Target, a STAS/SEC14 domain-containing protein from Cytophagales (possibly one domain of it): MTKELINPFGRVYLSIKEDSQNRLIYVNWMGYLTEENVKTGAKAYTQALADAGYNCVLNDTRLIIGSWDHSMDWVINEWAPSAAKAGLKRFAMLANPESFGESSASTFLNQLKSFEAKSFDNLETAKKWLAAYSTVK

Starting nanobody: QVQLVESGGGLVQAGDSLRLSCAASGRTFSLYDVGWFRQAPGKERERVASINTSGSKTDYADSVKGRFTISRDNAKRTLYLQMNTLKPEDTAVYYCAAEDKYLGIYWGQGTQVTVSS

Folding the sequences together gives this model.
Amino acid sequence: MTKELINPFGRVYLSIKEDSQNRLIYVNWMGYLTEENVKTGAKAYTQALADAGYNCVLNDTRLIIGSWDHSMDWVINEWAPSAAKAGLKRFAMLANPESFGESSASTFLNQLKSFEAKSFDNLETAKKWLAAYSTVK
Amino acid sequence: QVQLVESGGGLVQAGDSLRLSCAASGRTFSLYDVGWFRQAPGKERERVASINTSGSKTDYADSVKGRFTISRDNAKRTLYLQMNTLKPEDTAVYYCAAEDKYLGIYWGQGTQVTVSS
């Protein structure tokens, strides 16, 4: 099951997929992101996580263009605590090396306190890391 | 970086026509995809029509196809909406908008269109 979030001009900026095989929510961000895109998207996939009863998110930022630093305060101080409350335990971030998106991801990881998070440049490595937590209750 | 000012709204009767204009100032107008949106009381804002930077591609909401025509004049930094065969359900505040792919969407202040039966 995949849900797409679309801005007012019809550009898809986030896809949200429930991956029942791996018991994770896979999210894929695309393009330039505004603060409102980040807030709306993060709330939507956090709800999907809670509805599925999963504890892991694979957050793919490889298609983000530019920085998302404009949303960092809200993501760290507002979203992350609420996501932890909704059941988020493991958060894998996919980022392209040497990108502005990787810089934002590094800043996020340095400040995050609410759940375990790690950065990856490879999808299969990220899934393996999440599998260590999603298969044991 | 771009300011948008709508004009041409008003009170009209069903079946009438109205032409909205949106004047852009600031950065170069031709760099933006632009569009018209509307919001009726108690409803969410919806896209009415959009047009790409060159004017070669347009898109319309199903509810206005065949009745409304979007156009742009890049030399005059102006976006237009020709609204024909107006219906009471077209009553809304109409906003013009410009999409900056990096900074998001710039919105105008809106102009009221009221269509009486």
């Amino acid at each position: 099951m995949t849900k797409e979030l679309i801005n007012p001009f019809g550009r898809v900026y986030l896809s949200i997929k429930e991956d029942s095989q791996n018991r994770l929510i896979y999210v894929n961000w695309m393009g330039y992101l505004t603060e409102e895109n980040v807030k709306t998207g993060a709330k939507a996939y956090t709800q999907a996580l809670a509805d599925a009863g999963y504890n892991c998110v694979l957050n793919d930022t490889r298609l983000i263009i530019g920085s998302w630093d404009h949303s960092m305060d809200w993501v760290i101080n507002e979203w992350a605590p609420s996501a932890a409350k909704a059941g988020l335990k493991r958060f894998a971030m996919l980022a392209n090396p040497e990108s502005f998106g990787e810089s934002s991801a590094s800043t996020f990881l340095n400040q995050l306190k609410s759940f375990e998070a790690k950065s990856f440049d490879n999808l299969e490595t990220a899934k393996k890391w999440l599998a260590a937590y999603s298969t044991v209750k | 970086q771009v300011q948008l000012v709508e004009s041409g709204g008003g009170l009209v009767q069903a079946g009438d026509s109205l032409r909205l204009s949106c004047a852009a100032s600031g950065r170069t107008f031709s760099l933006y995809d632009v569009g018209w949106f509307r919001q009726a009381p108690g409803k969410e804002r919806e896209r009415v029509a959009s047009i790409n930077t060159s004017g070669s591609k347009t898109d319309y909401a199903d509810s206005v196809k065949g009745r409304f025509t979007i156009s742009r004049d890049n030399a005059k930094r102006t976006l237009y909406l020709q609204m024909n065969t107006l219906k009471p359900e077209d009553t809304a505040v109409y906003y013009c908008a410009a999409e900056d792919k990096y900074l998001g969407i710039y919105w105008g202040q809106g102009t009221q269109v009221t269509v009486s039966s």

The site lies in loops of the target and comprises N7, P8, F9, R11, G31, Y32 and I65. Numbering runs sequentially along each chain, without an antibody scheme. All structures and binding effects here are computed, and none is measured. Each candidate is compared with the incumbent, the best design so far, which is initially the starting nanobody.

## Candidate 1

Q: What does D33T do in the binder's CDR1?

A: It is predicted to destabilize the complex. D33 packs against target F9, whereas the mutant has no reliable pose. Threonine's branched shape or lack of charge may suit this spot less well. The incumbent stays.

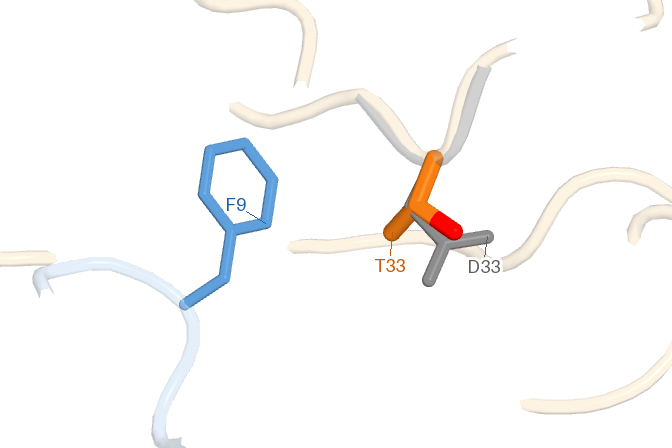
D33T overlaid on the incumbent's pose near F9, with the old side chain gray, the new one orange and target residues blue. The close-ups each come from a single predicted structure, whose polar contacts are dashed; the text follows the consensus of the predictions, so the two can differ.

## Candidate 2

Q: How do V34A in CDR1 and K101S in CDR3 fare together?

A: The candidate is a poorer predicted binder and is dropped. V34 grazes target F9, and K101 rests on target Y32. Shortening both may remove useful packing, but the new pose is uncertain and neither mutation can be singled out.

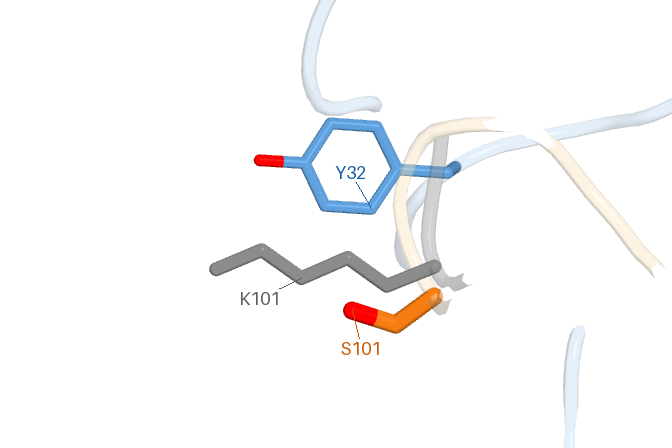
K101S overlaid on the incumbent's pose beside target Y32.

## Candidate 3

Q: What if E99R reverses a charge in CDR3?

A: The nanobody is predicted to bind more weakly, so E99 stays. The glutamate hydrogen-bonds to target N7, packs on F9 and forms a salt bridge with R11. The mutant cannot be placed reliably, perhaps because its arginine repels the target's.

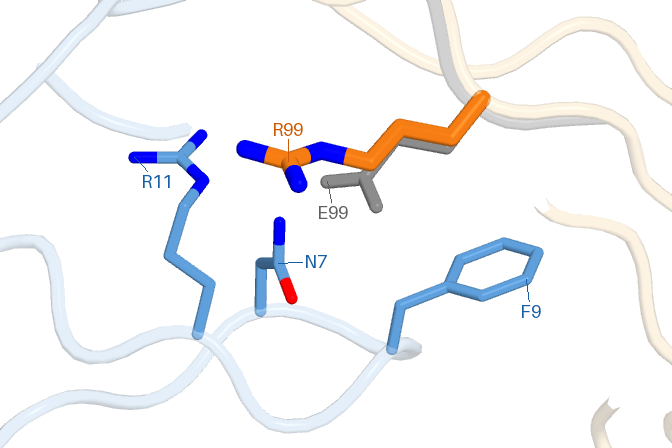
E99R overlaid on the incumbent's pose with target N7, F9 and R11.

## Candidate 4

Q: How does I105R, later in CDR3, compare?

A: It is expected to be a weaker binder and is set aside. I105 lies against target P8 and F9, two nonpolar rings that would offer little to a buried charge. No dependable pose emerges with arginine.

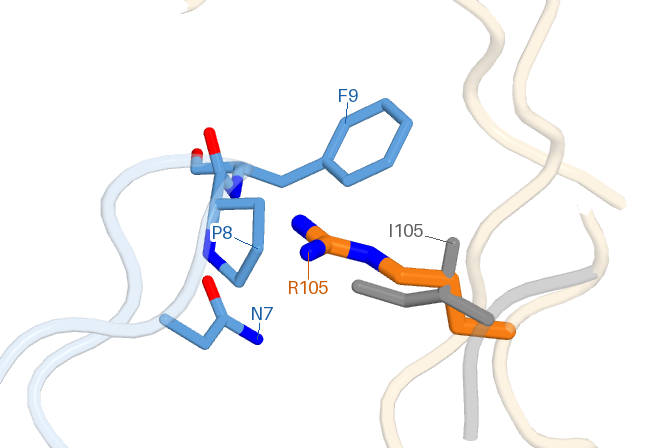
I105R overlaid on the incumbent's pose with target N7, P8 and F9.

## Candidate 5

Q: What comes of pairing G35L in CDR1 with L103Y in CDR3?

A: The pair is predicted to destabilize the complex and is not kept. G35 only brushes target F9, as L103 does target T34. Either larger side chain could cause crowding, but the mutant's placement is too uncertain to tell.

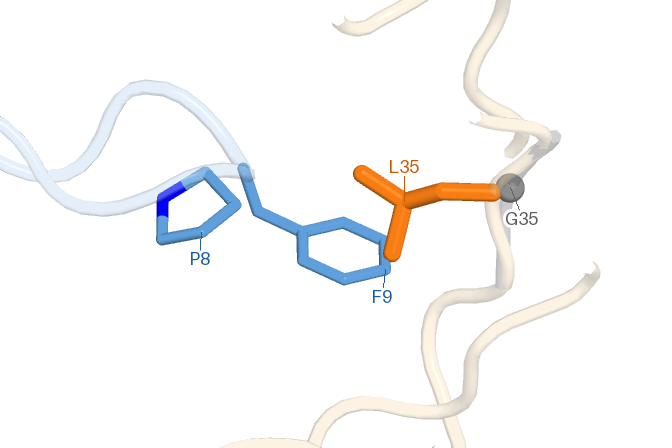
G35L overlaid on the incumbent's pose near target P8 and F9.

## Candidate 6

Q: And G35R together with A98N in CDR3?

A: This is a poorer predicted binder than the incumbent, which remains. Both original residues are small and just reach target F9. Larger polar replacements may be hard to accommodate there, though no clear pose separates their effects.

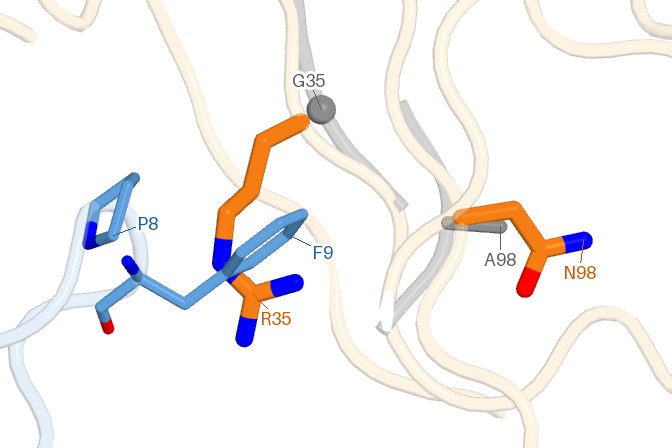
G35R and A98N overlaid on the incumbent's pose near target P8 and F9.

## Candidate 7

Q: What does G35D do on its own?

A: It is predicted to bind more weakly and is dropped. Glycine's slight touch on target F9 gives way to an unresolved pose. Nonpolar, positive and negative replacements have now all appeared in weaker predicted binders, suggesting little room for a side chain, although only aspartate is tested alone.

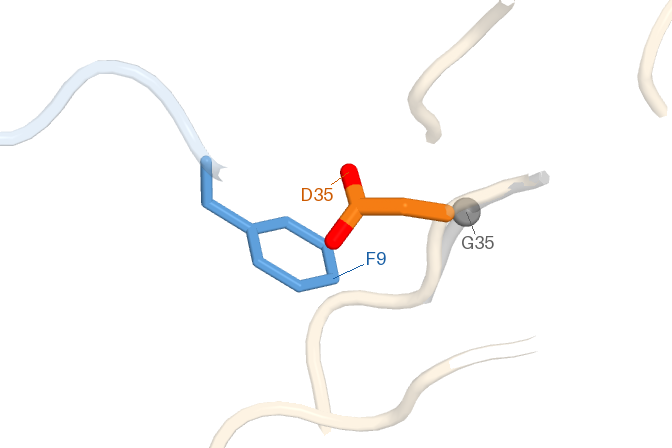
G35D overlaid on the incumbent's pose beside target F9.

## Candidate 8

Q: How does CDR3 respond to A97P with I105W?

A: A weaker binder is expected, so the incumbent holds. A97 and I105 both pack against target F9, and I105 also meets P8. Proline could strain the backbone and tryptophan could overfill the space, but the unsettled pose cannot distinguish these explanations.

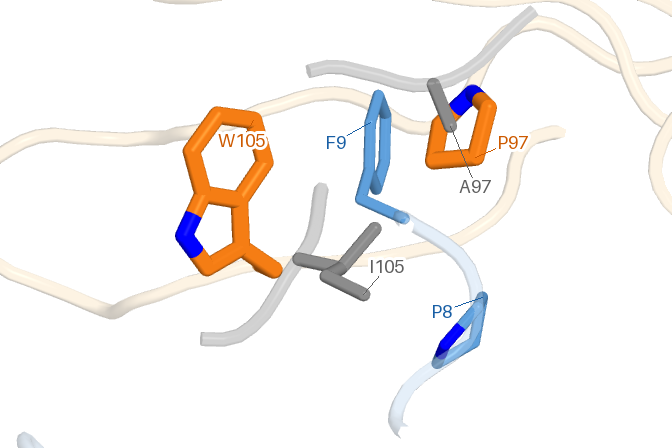
I105W and A97P overlaid on the incumbent's pose with target P8 and F9.

## Candidate 9

Q: What happens with an aromatic residue at 99, through E99W?

A: The mutation is predicted to destabilize the complex and is discarded. Tryptophan cannot reproduce glutamate's salt bridge to target R11, and its rigid rings may fit poorly among N7, F9 and R11. With no trustworthy pose, the cause remains open.

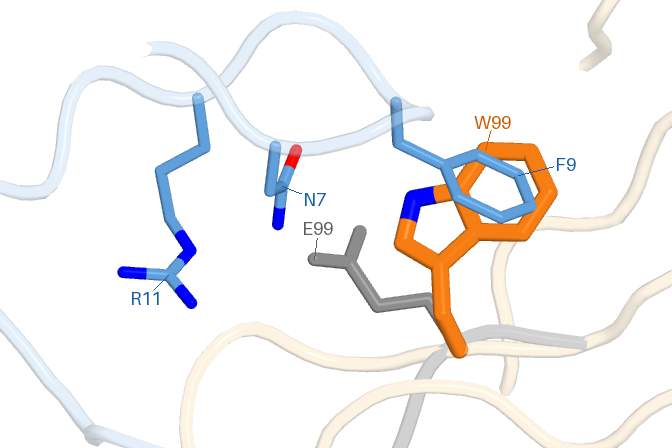
E99W overlaid on the incumbent's pose with target N7, F9 and R11.

## Candidate 10

Q: What does removing a CDR3 charge with D100N do?

A: Predicted binding is about the same, and the incumbent stays. Neither residue makes steady contact with the target. Nearby, binder E99 and K101 gain packing on target R11 and binder Y102 on I65, while K101 leaves Y32. These changes bring no clear net benefit.

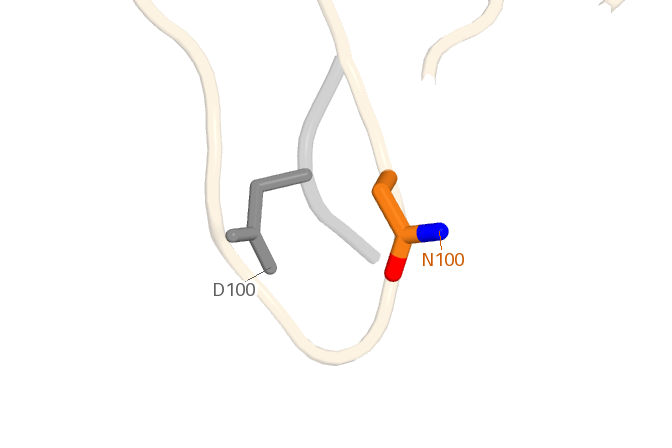
D100N with the earlier binder overlaid on the new pose, and no target residue near enough to draw.

## Candidate 11

Q: How does A97P fare alone?

A: It is a poorer predicted binder and is not retained. Alanine packs on target F9, while the proline variant has no convincing placement. Proline removes a backbone hydrogen-bond donor and may distort the base of CDR3, even without I105W.

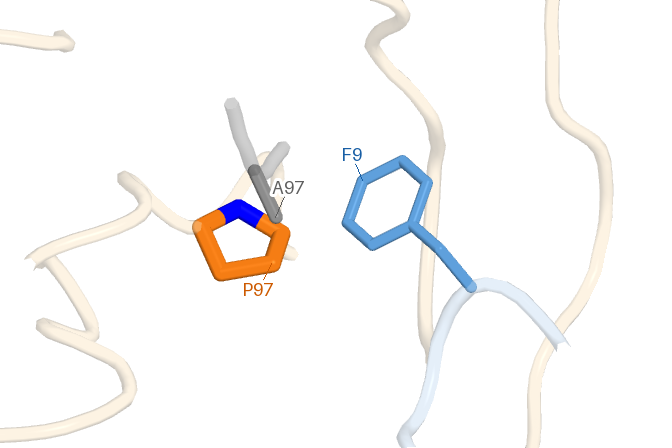
A97P overlaid on the incumbent's pose beside target F9.

## Candidate 12

Q: What about K101M, which swaps lysine for an uncharged chain of similar length?

A: The candidate is predicted to bind more weakly, so K101 stays. Lysine lies against target Y32, and the mutant's pose is uncertain. Both methionine and the earlier serine lack its positive charge, which may matter, but the contacts do not establish why.

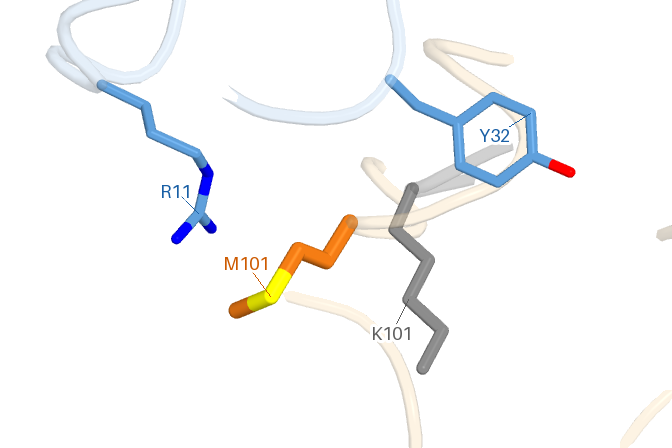
K101M with target R11 and Y32.

## Candidate 13

Q: What does proline do at position 98, in A98P?

A: It is expected to give a weaker binder, and the incumbent remains. A98 hardly meets target F9, yet the mutant finds no reliable pose. As with the earlier asparagine, a disturbance at the base of CDR3 seems likelier than a lost contact.

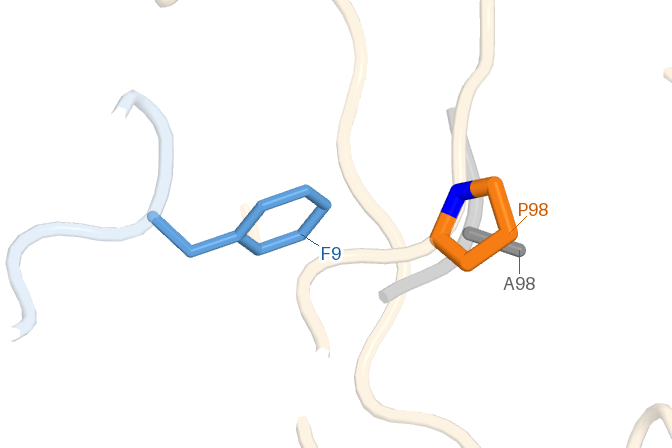
A98P overlaid on the incumbent's pose near target F9.

## Candidate 14

Q: How does G104T in CDR3 compare?

A: It is predicted to destabilize the complex and is dropped. G104 only skims target T34, and the mutant cannot be positioned with confidence. Threonine's branching next to the backbone might hinder the loop's shape, but the contacts offer no explanation.

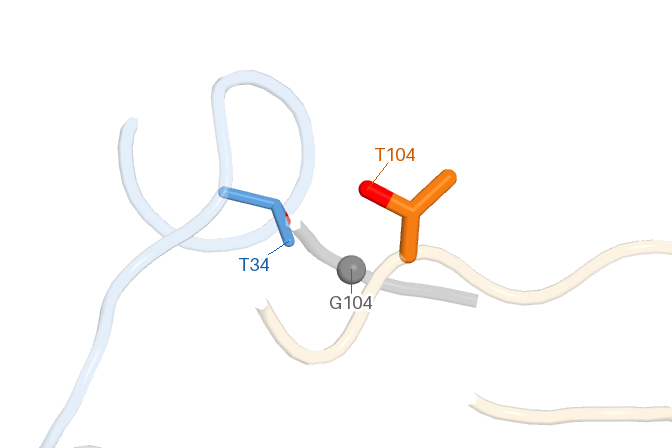
G104T beside target T34.

## Candidate 15

Q: What does methionine do at 99, in E99M?

A: The nanobody is predicted to bind far more tightly and becomes the incumbent. M99 gives up the hydrogen bond to target N7 and the salt bridge to R11, and packs on both F9 and R11.

The pose shifts. Binder Y102 gains a backbone-to-backbone hydrogen bond with target Y32 and packs on I65, binder L103 reaches R11, and K101 leaves Y32. A flexible, uncharged chain may fit against F9 and arginine's hydrocarbon stem better than charged glutamate or arginine, or bulky tryptophan.

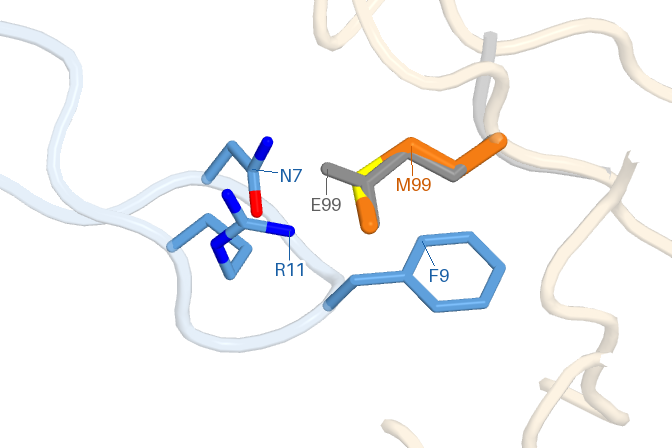
E99M with the earlier binder overlaid on the new pose, near target N7, F9 and R11.

## Candidate 16

Q: With M99 in place, what do L103D and G104K do?

A: Together they are predicted to stabilize the complex, and both enter the incumbent. L103 packs on target R11 and G31, while D103 keeps the R11 packing and adds a salt bridge. K104 lies against target Y32, which glycine only grazes. Binder S50 in CDR2 loses its contact with F9.

Charge pairing and a long, unbranched chain against an aromatic ring are both plausible gains, but neither mutation is tested alone.

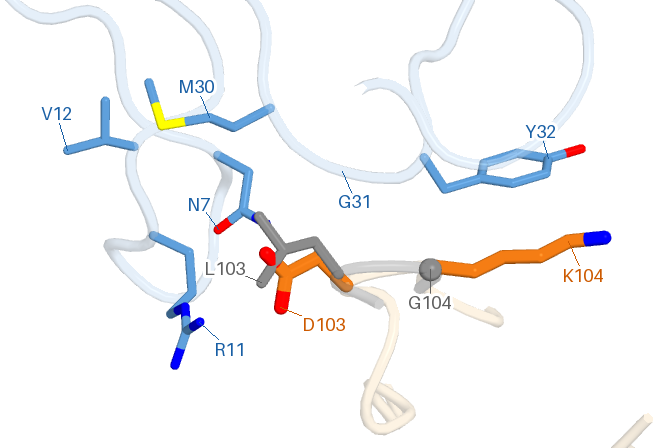
L103D and G104K with target N7, R11, V12, M30, G31 and Y32.

## Candidate 17

Q: What follows from combining D33W with D103E?

A: The result is a much poorer predicted binder, and the incumbent stands. D33 packs on target F9 and D103 pairs with R11, whereas the double mutant has no dependable pose. Tryptophan may crowd F9, or the longer glutamate may misplace its charge, and the two effects cannot be separated.

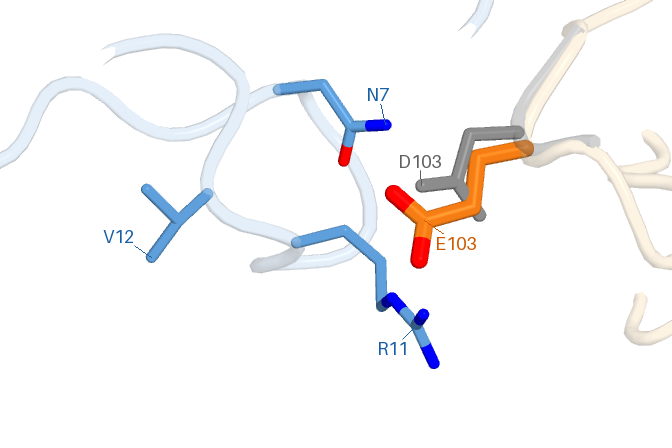
D103E overlaid on the incumbent's pose with target N7, R11 and V12.

## Candidate 18

Q: How does V34M in CDR1 fare?

A: It is expected to be a weaker binder, so V34 stays. Both residues scarcely reach target F9, but neighbouring binder D33 loses its packing there. Valine may help hold CDR1 in position, which would also fit the earlier candidate containing V34A.

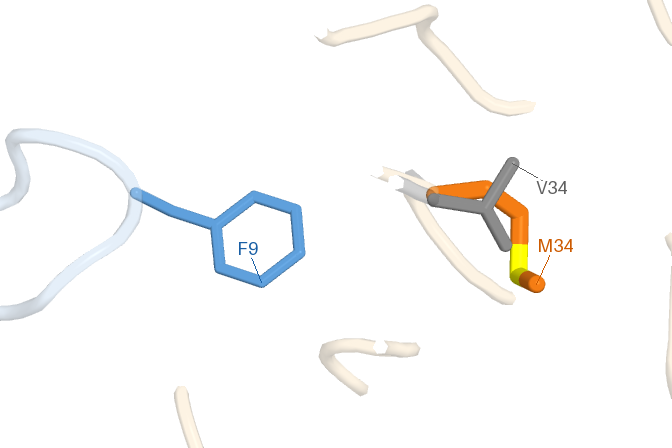
V34M beside target F9.

## The final design and its target

The best design is candidate 16, carrying E99M, L103D and G104K. It is predicted to bind far more tightly than the start, with a confidently modelled interface.

Final sequence: QVQLVESGGGLVQAGDSLRLSCAASGRTFSLYDVGWFRQAPGKERERVASINTSGSKTDYADSVKGRFTISRDNAKRTLYLQMNTLKPEDTAVYYCAAMDKYDKIYWGQGTQVTVSS

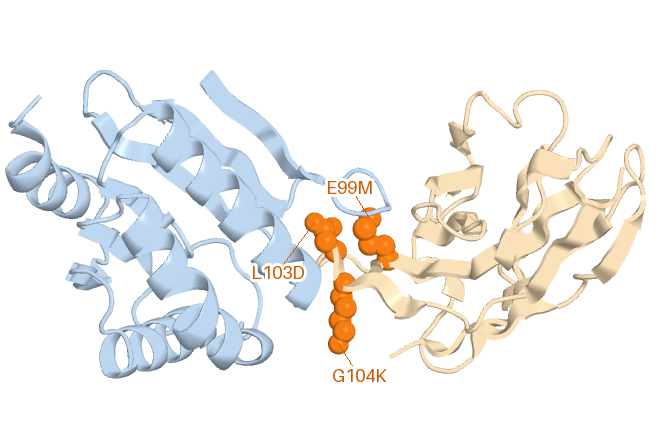
The final complex, with the target pale blue, the binder pale orange and side chains that differ from the start as orange spheres.

The predictions favor close, largely nonpolar packing around target P8 and F9. Binder D33, framework F37, A97, M99 and I105 surround F9, while F37, I105 and framework W107 meet P8, and I105 also reaches N7. At 99 they favor a flexible, uncharged side chain that covers both F9 and R11.

Further along CDR3, they favor Y102 against target I65 with its backbone bonded to Y32, and the combination of a short acid at 103 facing R11 with lysine at 104 against Y32.

They disfavor side chains at 35, proline at 97 or 98, arginine or tryptophan at 99, arginine at 105, and the tested replacements at 33, 34 and 101, along with threonine at 104. Most of these variants lack a reliable pose, so the reasons remain inferences.